Shaping a minibinder against an FLZ-type domain protein

The starting design was a 63-residue minibinder that met its target, an FLZ-type domain-containing protein from Bacillaceae, mainly through two helices and the loop between them. All structures and binding outcomes here were computed, and none was measured.

Target sequence: MFVNQKIQKTPIYLVDKEKKESNGHFVQPLLLIEMSGIAGLYNPVSKYIGVVCTTRKELEQRLLSKNLHIKAIPEEQYRFCNSCSEFMQEGYYFETDDSTYCSRDCVDKKVGWKKYLHLYNSGLAFWTTWYNA

Starting binder: MFTEEDEKEIDEMVKFYELEIEKVKNGELEKDEFFDDYPDDEEELIKILRKNAKVNLLFIKNQ

Modelled complex:
């Protein structure tokens, strides 16, 4: 149904300059979504887009009016689920093929939960985190 | 471009956005720093929320 559009997804934190904290950003990661004529912020927890503008520049200007700016999350600190494509900073990791999954349901769909348990007992798959990488 | 099923999903998303906005205004939900400054005018608000819902649906379907 939909025409395949090129969508850029950039995991980010919003940083509040007025707070001047050691991290200077909010804990909740977001995805900056960019496609033709659209720039918006997607919340991977609620799964809704909150702010939508026509350009990234316009979006950044609206955030700046609230003393917020975008800080990109380093690539080593996140993955996208190999089953559902959702952003994650912790999840199931498989040493066998470097694949990652956000939930038991996603593991079960692509690998199978019994196979996961076998690999887990062999030390070849486990839950892990990336946010401190 | 959008099917009748898609239009139903858009309508449901708009209702979700309206409920979330009301929760923030009532103090039942903390305002996220990316929370938009939505207009008070109902007609303008619905235009914005439908735009957001269409973008959300397009993103989900192309993810």
């Amino acid at each position: 149904m939909f025409v395949n559009q090129k969508i850029q997804k950039t995991p980010i934190y919003l940083v509040d300059k007025e707070k001047k904290e050691s991290n200077g950003h909010f804990v909740q990661p977001l995805l900056l979504i960019e496609m033709s004529g659209i720039a918006g912020l997607y919340n991977p927890v609620s799964k809704y887009i909150g702010v939508v503008c026509t350009t990234r520049k316009e979006l950044e200007q609206r955030l700046l009016s609230k003393n917020l700016h975008i800080k990109a999350i380093p690539e080593e600190q996140y993955r996208f689920c190999n089953s559902c494509s959702e952003f994650m900073q912790e999840g199931y990791y498989f040493e066998t093929d470097d694949s990652t999954y956000c939930s038991r349901d996603c593991v079960d769909k692509k690998v199978g939960w019994k196979k996961y348990l076998h690999l887990y007992n062999s030390g070849l798959a486990f839950w892990t985190t990336w946010y401190n990488a | 471009m959008f099917t009748e099923e898609d239009e139903k999903e858009i309508d449901e998303m708009v209702k979700f956005y309206e409920l979330e906005i009301e929760k923030v205004k009532n103090g039942e939900l903390e305002k996220d720093e990316f929370f938009d400054d939505y207009p008070d005018d109902e007609e303008e608000l619905i235009k914005i929320l439908r735009k957001n819902a269409k973008v959300n649906l397009l993103f989900i379907k192309n993810q």

The first helix lay against target Tyr48. The loop set Phe34 among target Leu14, Leu30, Leu41 and Val51, while the second helix ran from target Val52 past Ile49 to Ile7. Each candidate mutated the binder and was compared with the template, the best design so far.

Candidate 1 was Glu33Asp+Val55Ser+Gln63Asn. Glu33 had rested on target Leu68, Val55 on target Ile38, Ile49 and Val52, and Gln63 had only skirted the interface. It was predicted to bind far worse, with no reliable pose. A polar serine plausibly suited valine's hydrophobic site poorly, though it was not tested alone.

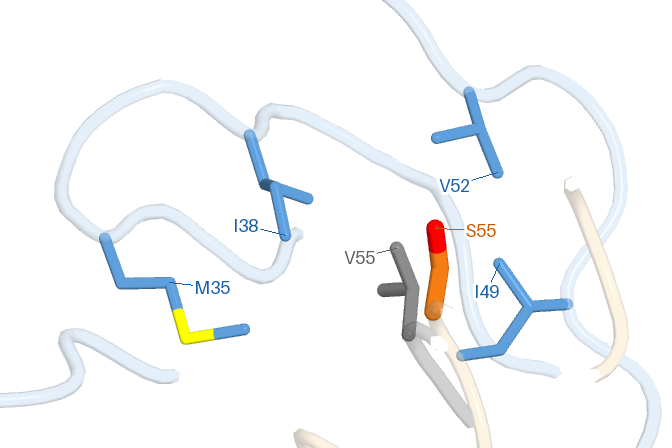
Val55Ser near target Ile38, Ile49 and Val52, with the old side chain gray, the new one orange and target residues blue. Here and below, any dashes link polar atoms that lie close in one sampled model; the text goes by what most predictions agree on, which may be fewer bonds.

Candidate 2, Tyr17Phe+Phe35Gln+Lys51Arg, changed a tyrosine on target Tyr48 that hydrogen-bonded to the target's Ile49 backbone, a phenylalanine whose backbone bonded to target Lys66, and a lysine grazing target Val52. Predicted affinity was higher, and this became the template. Phe17 still leaned on Tyr48, and Arg51 gained a hydrogen bond to the Val52 backbone, perhaps outweighing the bonds lost at 17 and 35.

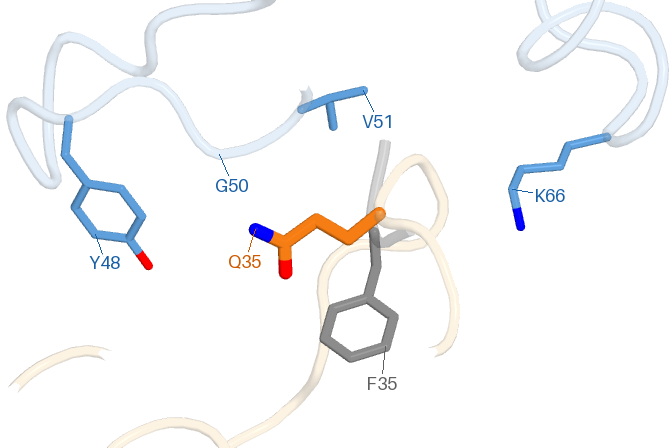
Phe35Gln near target Tyr48, Gly50, Val51 and Lys66.

Candidate 3, Phe34Met+Arg51Met+Asn56Trp, replaced the ring in the target's leucine-rich patch, the arginine bonded to target Val52, and an asparagine that touched target Tyr48 and hydrogen-bonded to the target's Ile49 backbone. It was predicted to impair binding severely. No dependable pose emerged, and any of the three could have been responsible.

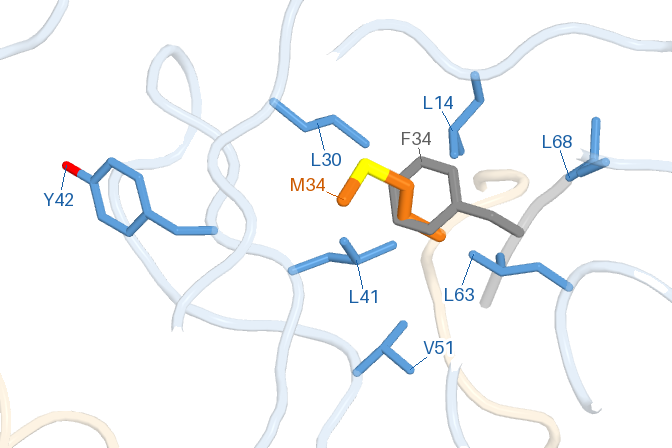
Phe34Met, laid onto the earlier pose, near target Leu14, Leu30, Leu41 and Val51.

In candidate 4, Phe2Tyr+Leu58Gln+Asn62Gln, binder Phe2 had made no lasting contact, Leu58 had brushed the target's N-terminus and Met35, and Asn62 had rested on target Ile7. Predicted affinity was lower. Gln58 met Met35 and Gln62 stayed on Ile7, so the contacts left the decline unexplained.

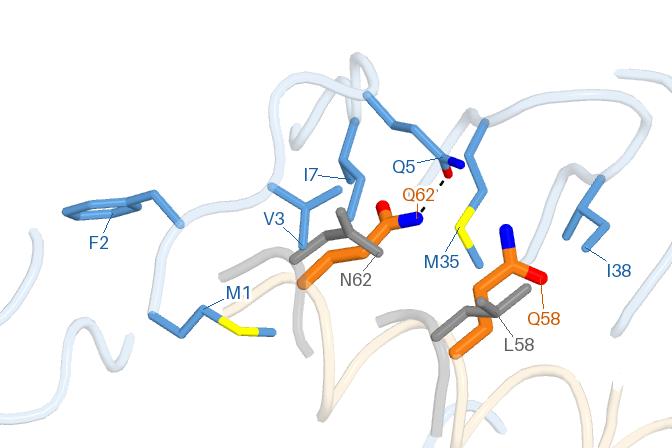
Asn62Gln and Leu58Gln near target Phe2, Ile7 and Met35.

Candidate 5, Asn56Gln, lengthened the amide lying against target Tyr48 and Ile49. It was predicted to bind worse. Gln56 kept those contacts and added a hydrogen bond to the target's Lys47 backbone, so the extra methylene may simply have fitted less comfortably.

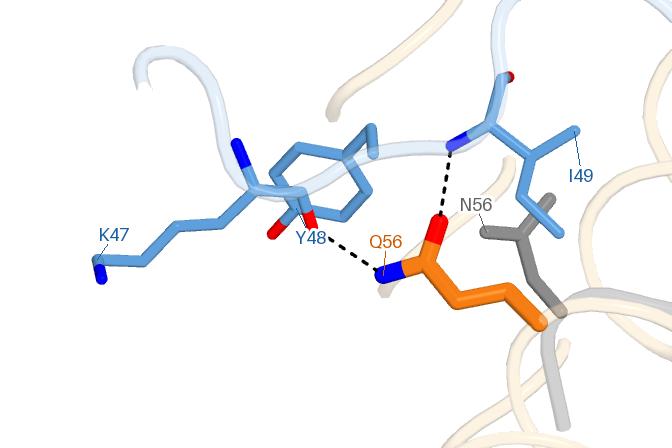
Asn56Gln near target Lys47, Tyr48 and Ile49.

Candidate 6, Phe34Trp, enlarged the ring among target Leu14, Leu30, Leu41 and Val51. This was predicted to boost binding and was carried forward. Tryptophan touched the same residues, probably covering them more fully, and binder Glu20 settled against target Tyr48.

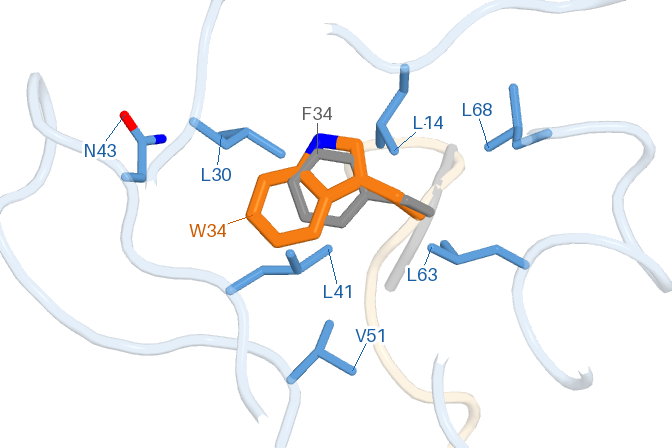
Phe34Trp near target Leu14, Leu30, Leu41 and Val51.

Candidate 7 was Phe16Leu+Asp36Pro+Lys61Pro. Phe16 had lain on target Tyr48, Asp36 had touched target Val51 and formed a salt bridge with target Arg62, and Lys61 had no stable partner. Predicted affinity was far lower, and no pose could be trusted. Losing the salt bridge or putting proline in a helix could each have contributed.

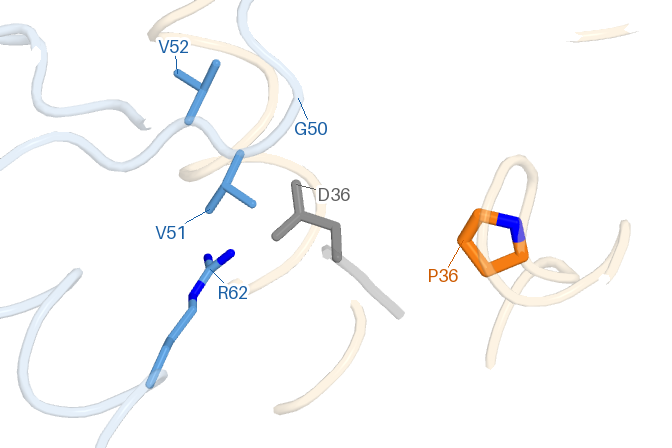
Asp36Pro, laid onto the earlier pose, near target Val51, Val52 and Arg62.

Candidate 8, Ile60Arg+Asn62Ser, changed an isoleucine without lasting target contact and an asparagine against target Gln5 and Ile7. It was predicted to bind far better and became the template. Ser62 stayed on Ile7, and Arg60 only grazed target Lys47 and Tyr48. The benefit may have been indirect, since the binder's loop gained backbone hydrogen bonds to target Gly50 and Lys66.

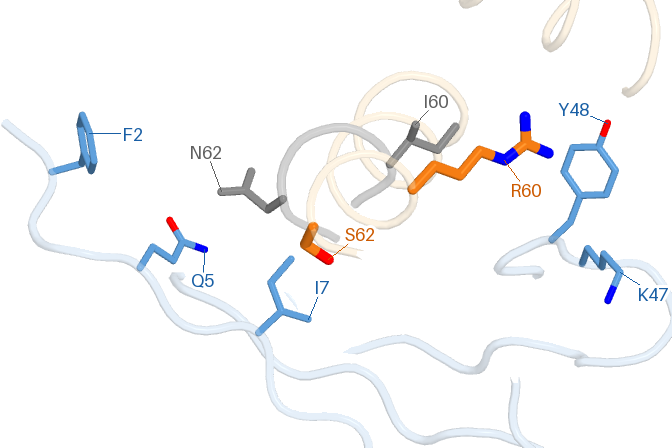
Asn62Ser and Ile60Arg near target Gln5, Ile7, Lys47 and Tyr48.

In candidate 9, Asp36Glu+Asp37Ser+Phe59Tyr, the aspartates had formed salt bridges with target Arg62 and Lys66 respectively, and Phe59 had nestled among target Ile7, Lys9, Ile33, Tyr42 and Ile49. The set was predicted to improve binding and was kept. Glu36 and Tyr59 preserved their predecessors' contacts, while Ser37 gave up its bridge. Binder Glu20 and Gln35 gained hydrogen bonds to target Tyr48, a possible source of the advantage.

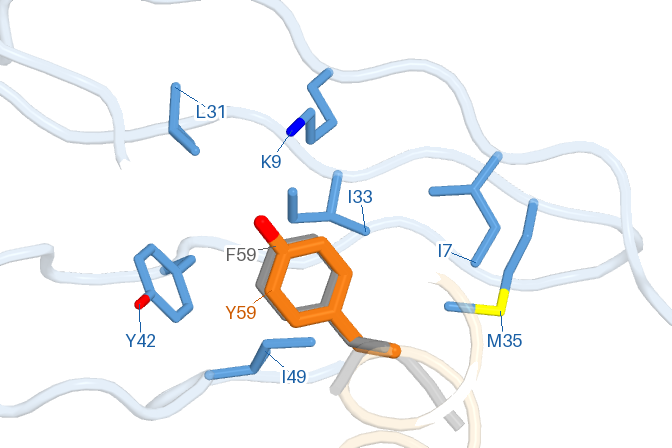
Phe59Tyr near target Ile7, Lys9, Ile33, Tyr42 and Ile49.

Candidate 10, Asp32Ile, replaced a loop residue that just reached target Gln28. It was predicted to be very harmful. Ile32 found no steady partner, the pose shifted, and Trp34 lost target Leu14. The aspartate may have supported the loop's shape.

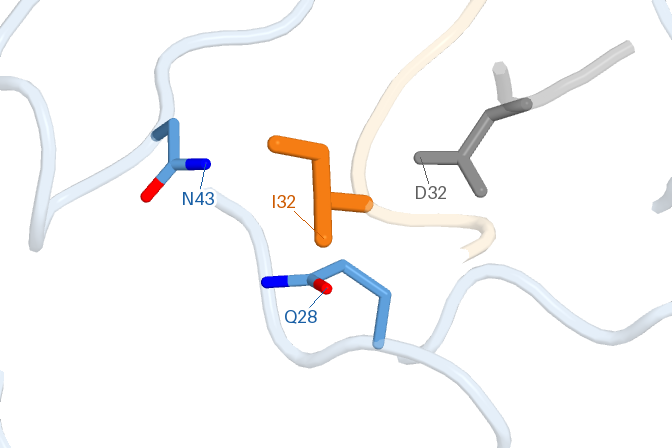
Asp32Ile near target Gln28 and Asn43, with the old binder laid onto the new pose.

Candidate 11 was Met1Leu+Glu33Ala+Arg51Met. Binder Met1 had shared a backbone hydrogen bond with target Phe2, Glu33 had brushed target Lys66 and Leu68, and Arg51 had bonded to target Val52. It was predicted to bind much worse. Both bonds vanished and the binder shifted, with Ala33 now on target Leu14 and Trp34 off it. Methionine's inability to replace arginine's hydrogen bond may have contributed.

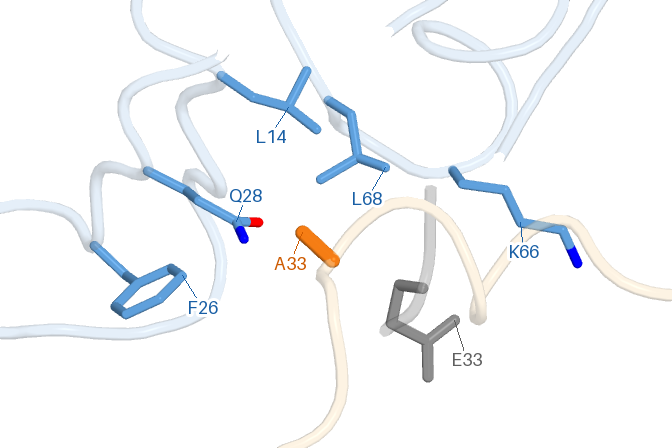
Glu33Ala near target Leu14, Gln28, Lys66 and Leu68.

Candidate 12, Glu33Leu+Glu36Asn+Asn52Asp, altered the glutamate near target Leu68, the glutamate bonded to target Gly50, Val52 and Arg62, and an asparagine resting on Val52. Predicted affinity was far lower. Leu33 lay against target Phe26 and Leu68, but Asn36 and Asp52 hardly reached the target. The lost bonds at 36 were a likely cost.

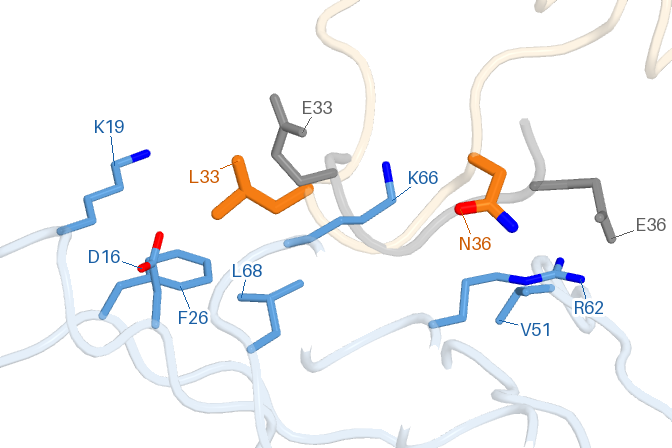
Glu36Asn and Glu33Leu near target Phe26, Val51, Arg62 and Leu68.

Candidate 13, Trp34Phe, shrank a ring that by now also touched target Asn43 and Gly50 and hydrogen-bonded to target Gln28. It was predicted to diminish binding greatly. Phenylalanine kept the leucine patch and met target Val27 but lost those extra contacts, suggesting that both the indole's size and its NH mattered.

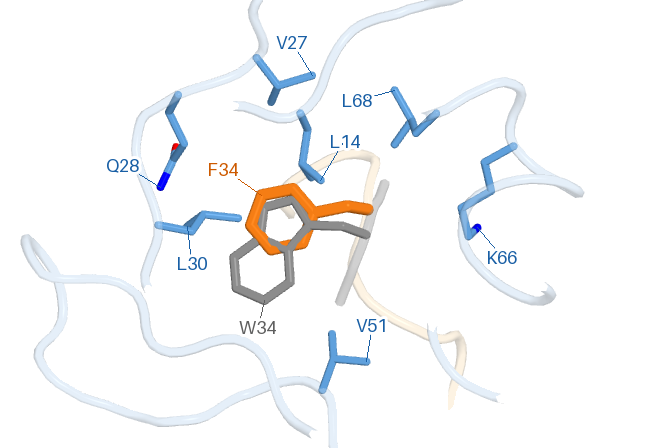
Trp34Phe near target Leu14, Val27, Gln28 and Leu30.

Candidate 14, Glu20Arg+Gln35Glu+Ser62Glu, changed both hydrogen-bond partners of target Tyr48 and a serine at the edge of target Ile7. It was predicted to be harmless but no better, so the template stood. Arg20 and Glu35 still bonded to Tyr48, whose hydroxyl can donate or accept, and Glu62 rested on Ile7.

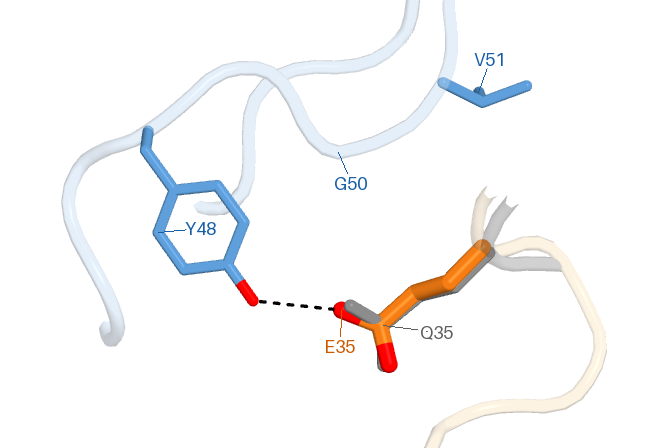
Gln35Glu near target Tyr48, Gly50 and Val51.

In candidate 15, Phe2Gln+Glu33Gln+Leu58Ile, binder Phe2 had lacked a steady partner, Glu33 had skimmed target Lys66 and Leu68, and Leu58 had lain on target Phe2. It was predicted to bind far worse. Gln33 drew closer to its neighbors, Ile58 met target Met35 instead, and binder Glu20 left target Tyr48. No single cause stood out.

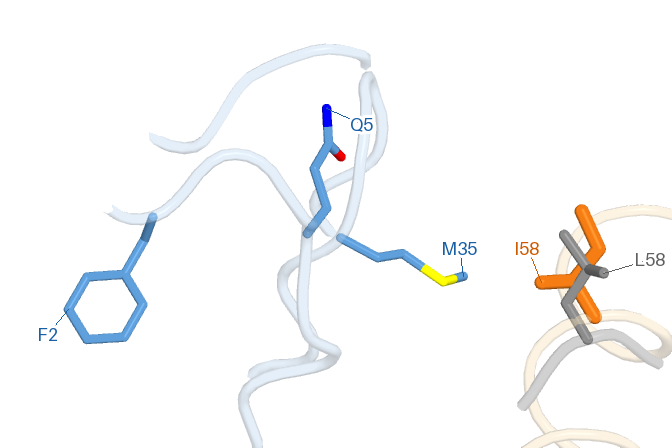
Leu58Ile near target Phe2, Gln5 and Met35.

Candidate 16, Asn56Asp, put a charge on the side chain that touched target Tyr48 and bonded to the target's Ile49 backbone. Predicted affinity was much lower. The pose shifted, and Asp56 still touched Ile49 but lost the bond, probably because a carboxylate cannot donate to a backbone carbonyl.

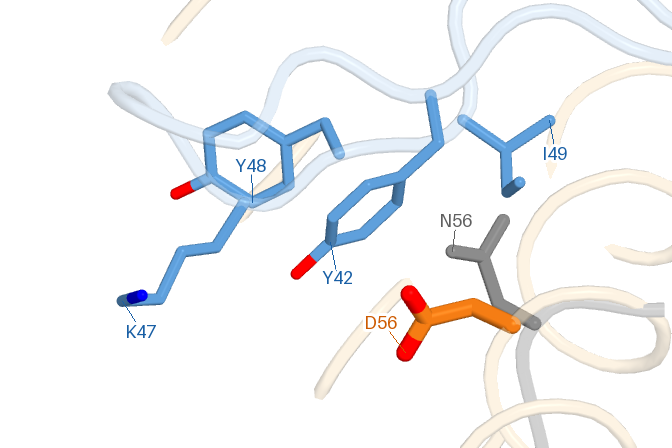
Asn56Asp near target Tyr42, Lys47, Tyr48 and Ile49.

Candidate 17, Met1Tyr+Asn56Ile+Ser62Tyr, replaced the residues bonded to the backbones of target Phe2 and Ile49, plus the serine beside target Ile7. It was predicted to impair binding severely and gave no credible pose. Isoleucine's lack of an amide was a plausible cause, though not an isolated one.

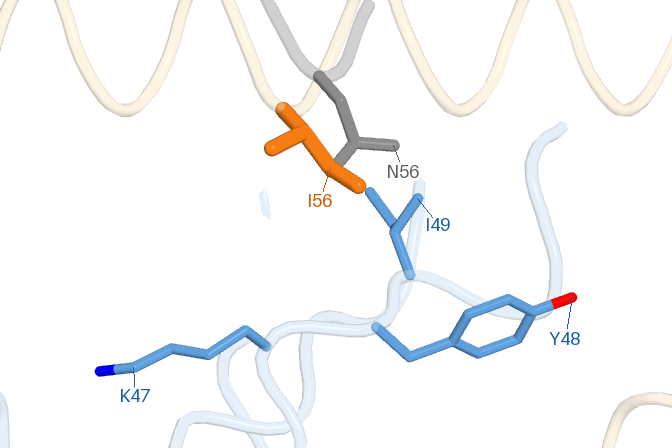
Asn56Ile near target Lys47, Tyr48 and Ile49.

The best design was candidate 9, which had a confidently modelled interface and was predicted to bind far better than the start. It carried Tyr17Phe+Phe34Trp+Phe35Gln+Asp36Glu+Asp37Ser+Lys51Arg+Phe59Tyr+Ile60Arg+Asn62Ser.

Final binder: MFTEEDEKEIDEMVKFFELEIEKVKNGELEKDEWQESYPDDEEELIKILRRNAKVNLLYRKSQ

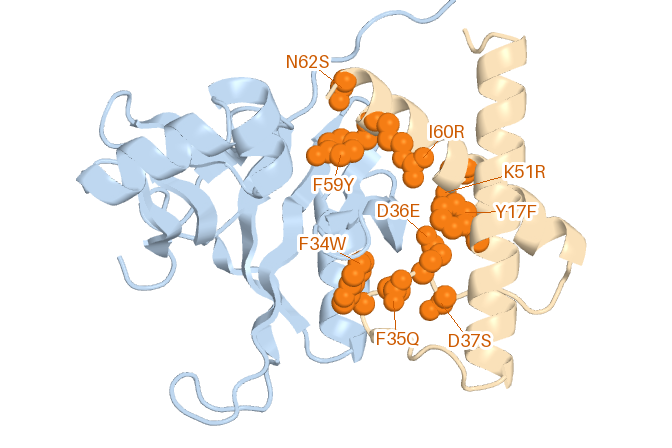
The whole final complex, with the target pale blue, the binder pale orange and side chains that differ from the start as orange spheres.

The predictions most clearly favored binder Trp34 in the target's leucine-rich patch, a short neutral amide at 56 against the target's Ile49 backbone, and Asp32 in the loop. Less directly, they favored an acid at 36 facing target Arg62, arginine at 51 for the target's Val52 backbone, hydrophobic Val55, an aromatic ring at 59 near target Ile7 and Tyr42, and Arg60 paired with Ser62. Target Tyr48 was best met by aromatic rings at 16 and 17 and polar partners at 20 and 35, where charge seemed flexible.

The predictions argued against a smaller side chain at 34, a longer or charged one at 56, and isoleucine at 32. Prolines at 36 and 61 and replacements for Glu33 also accompanied large predicted losses, though only alongside other mutations.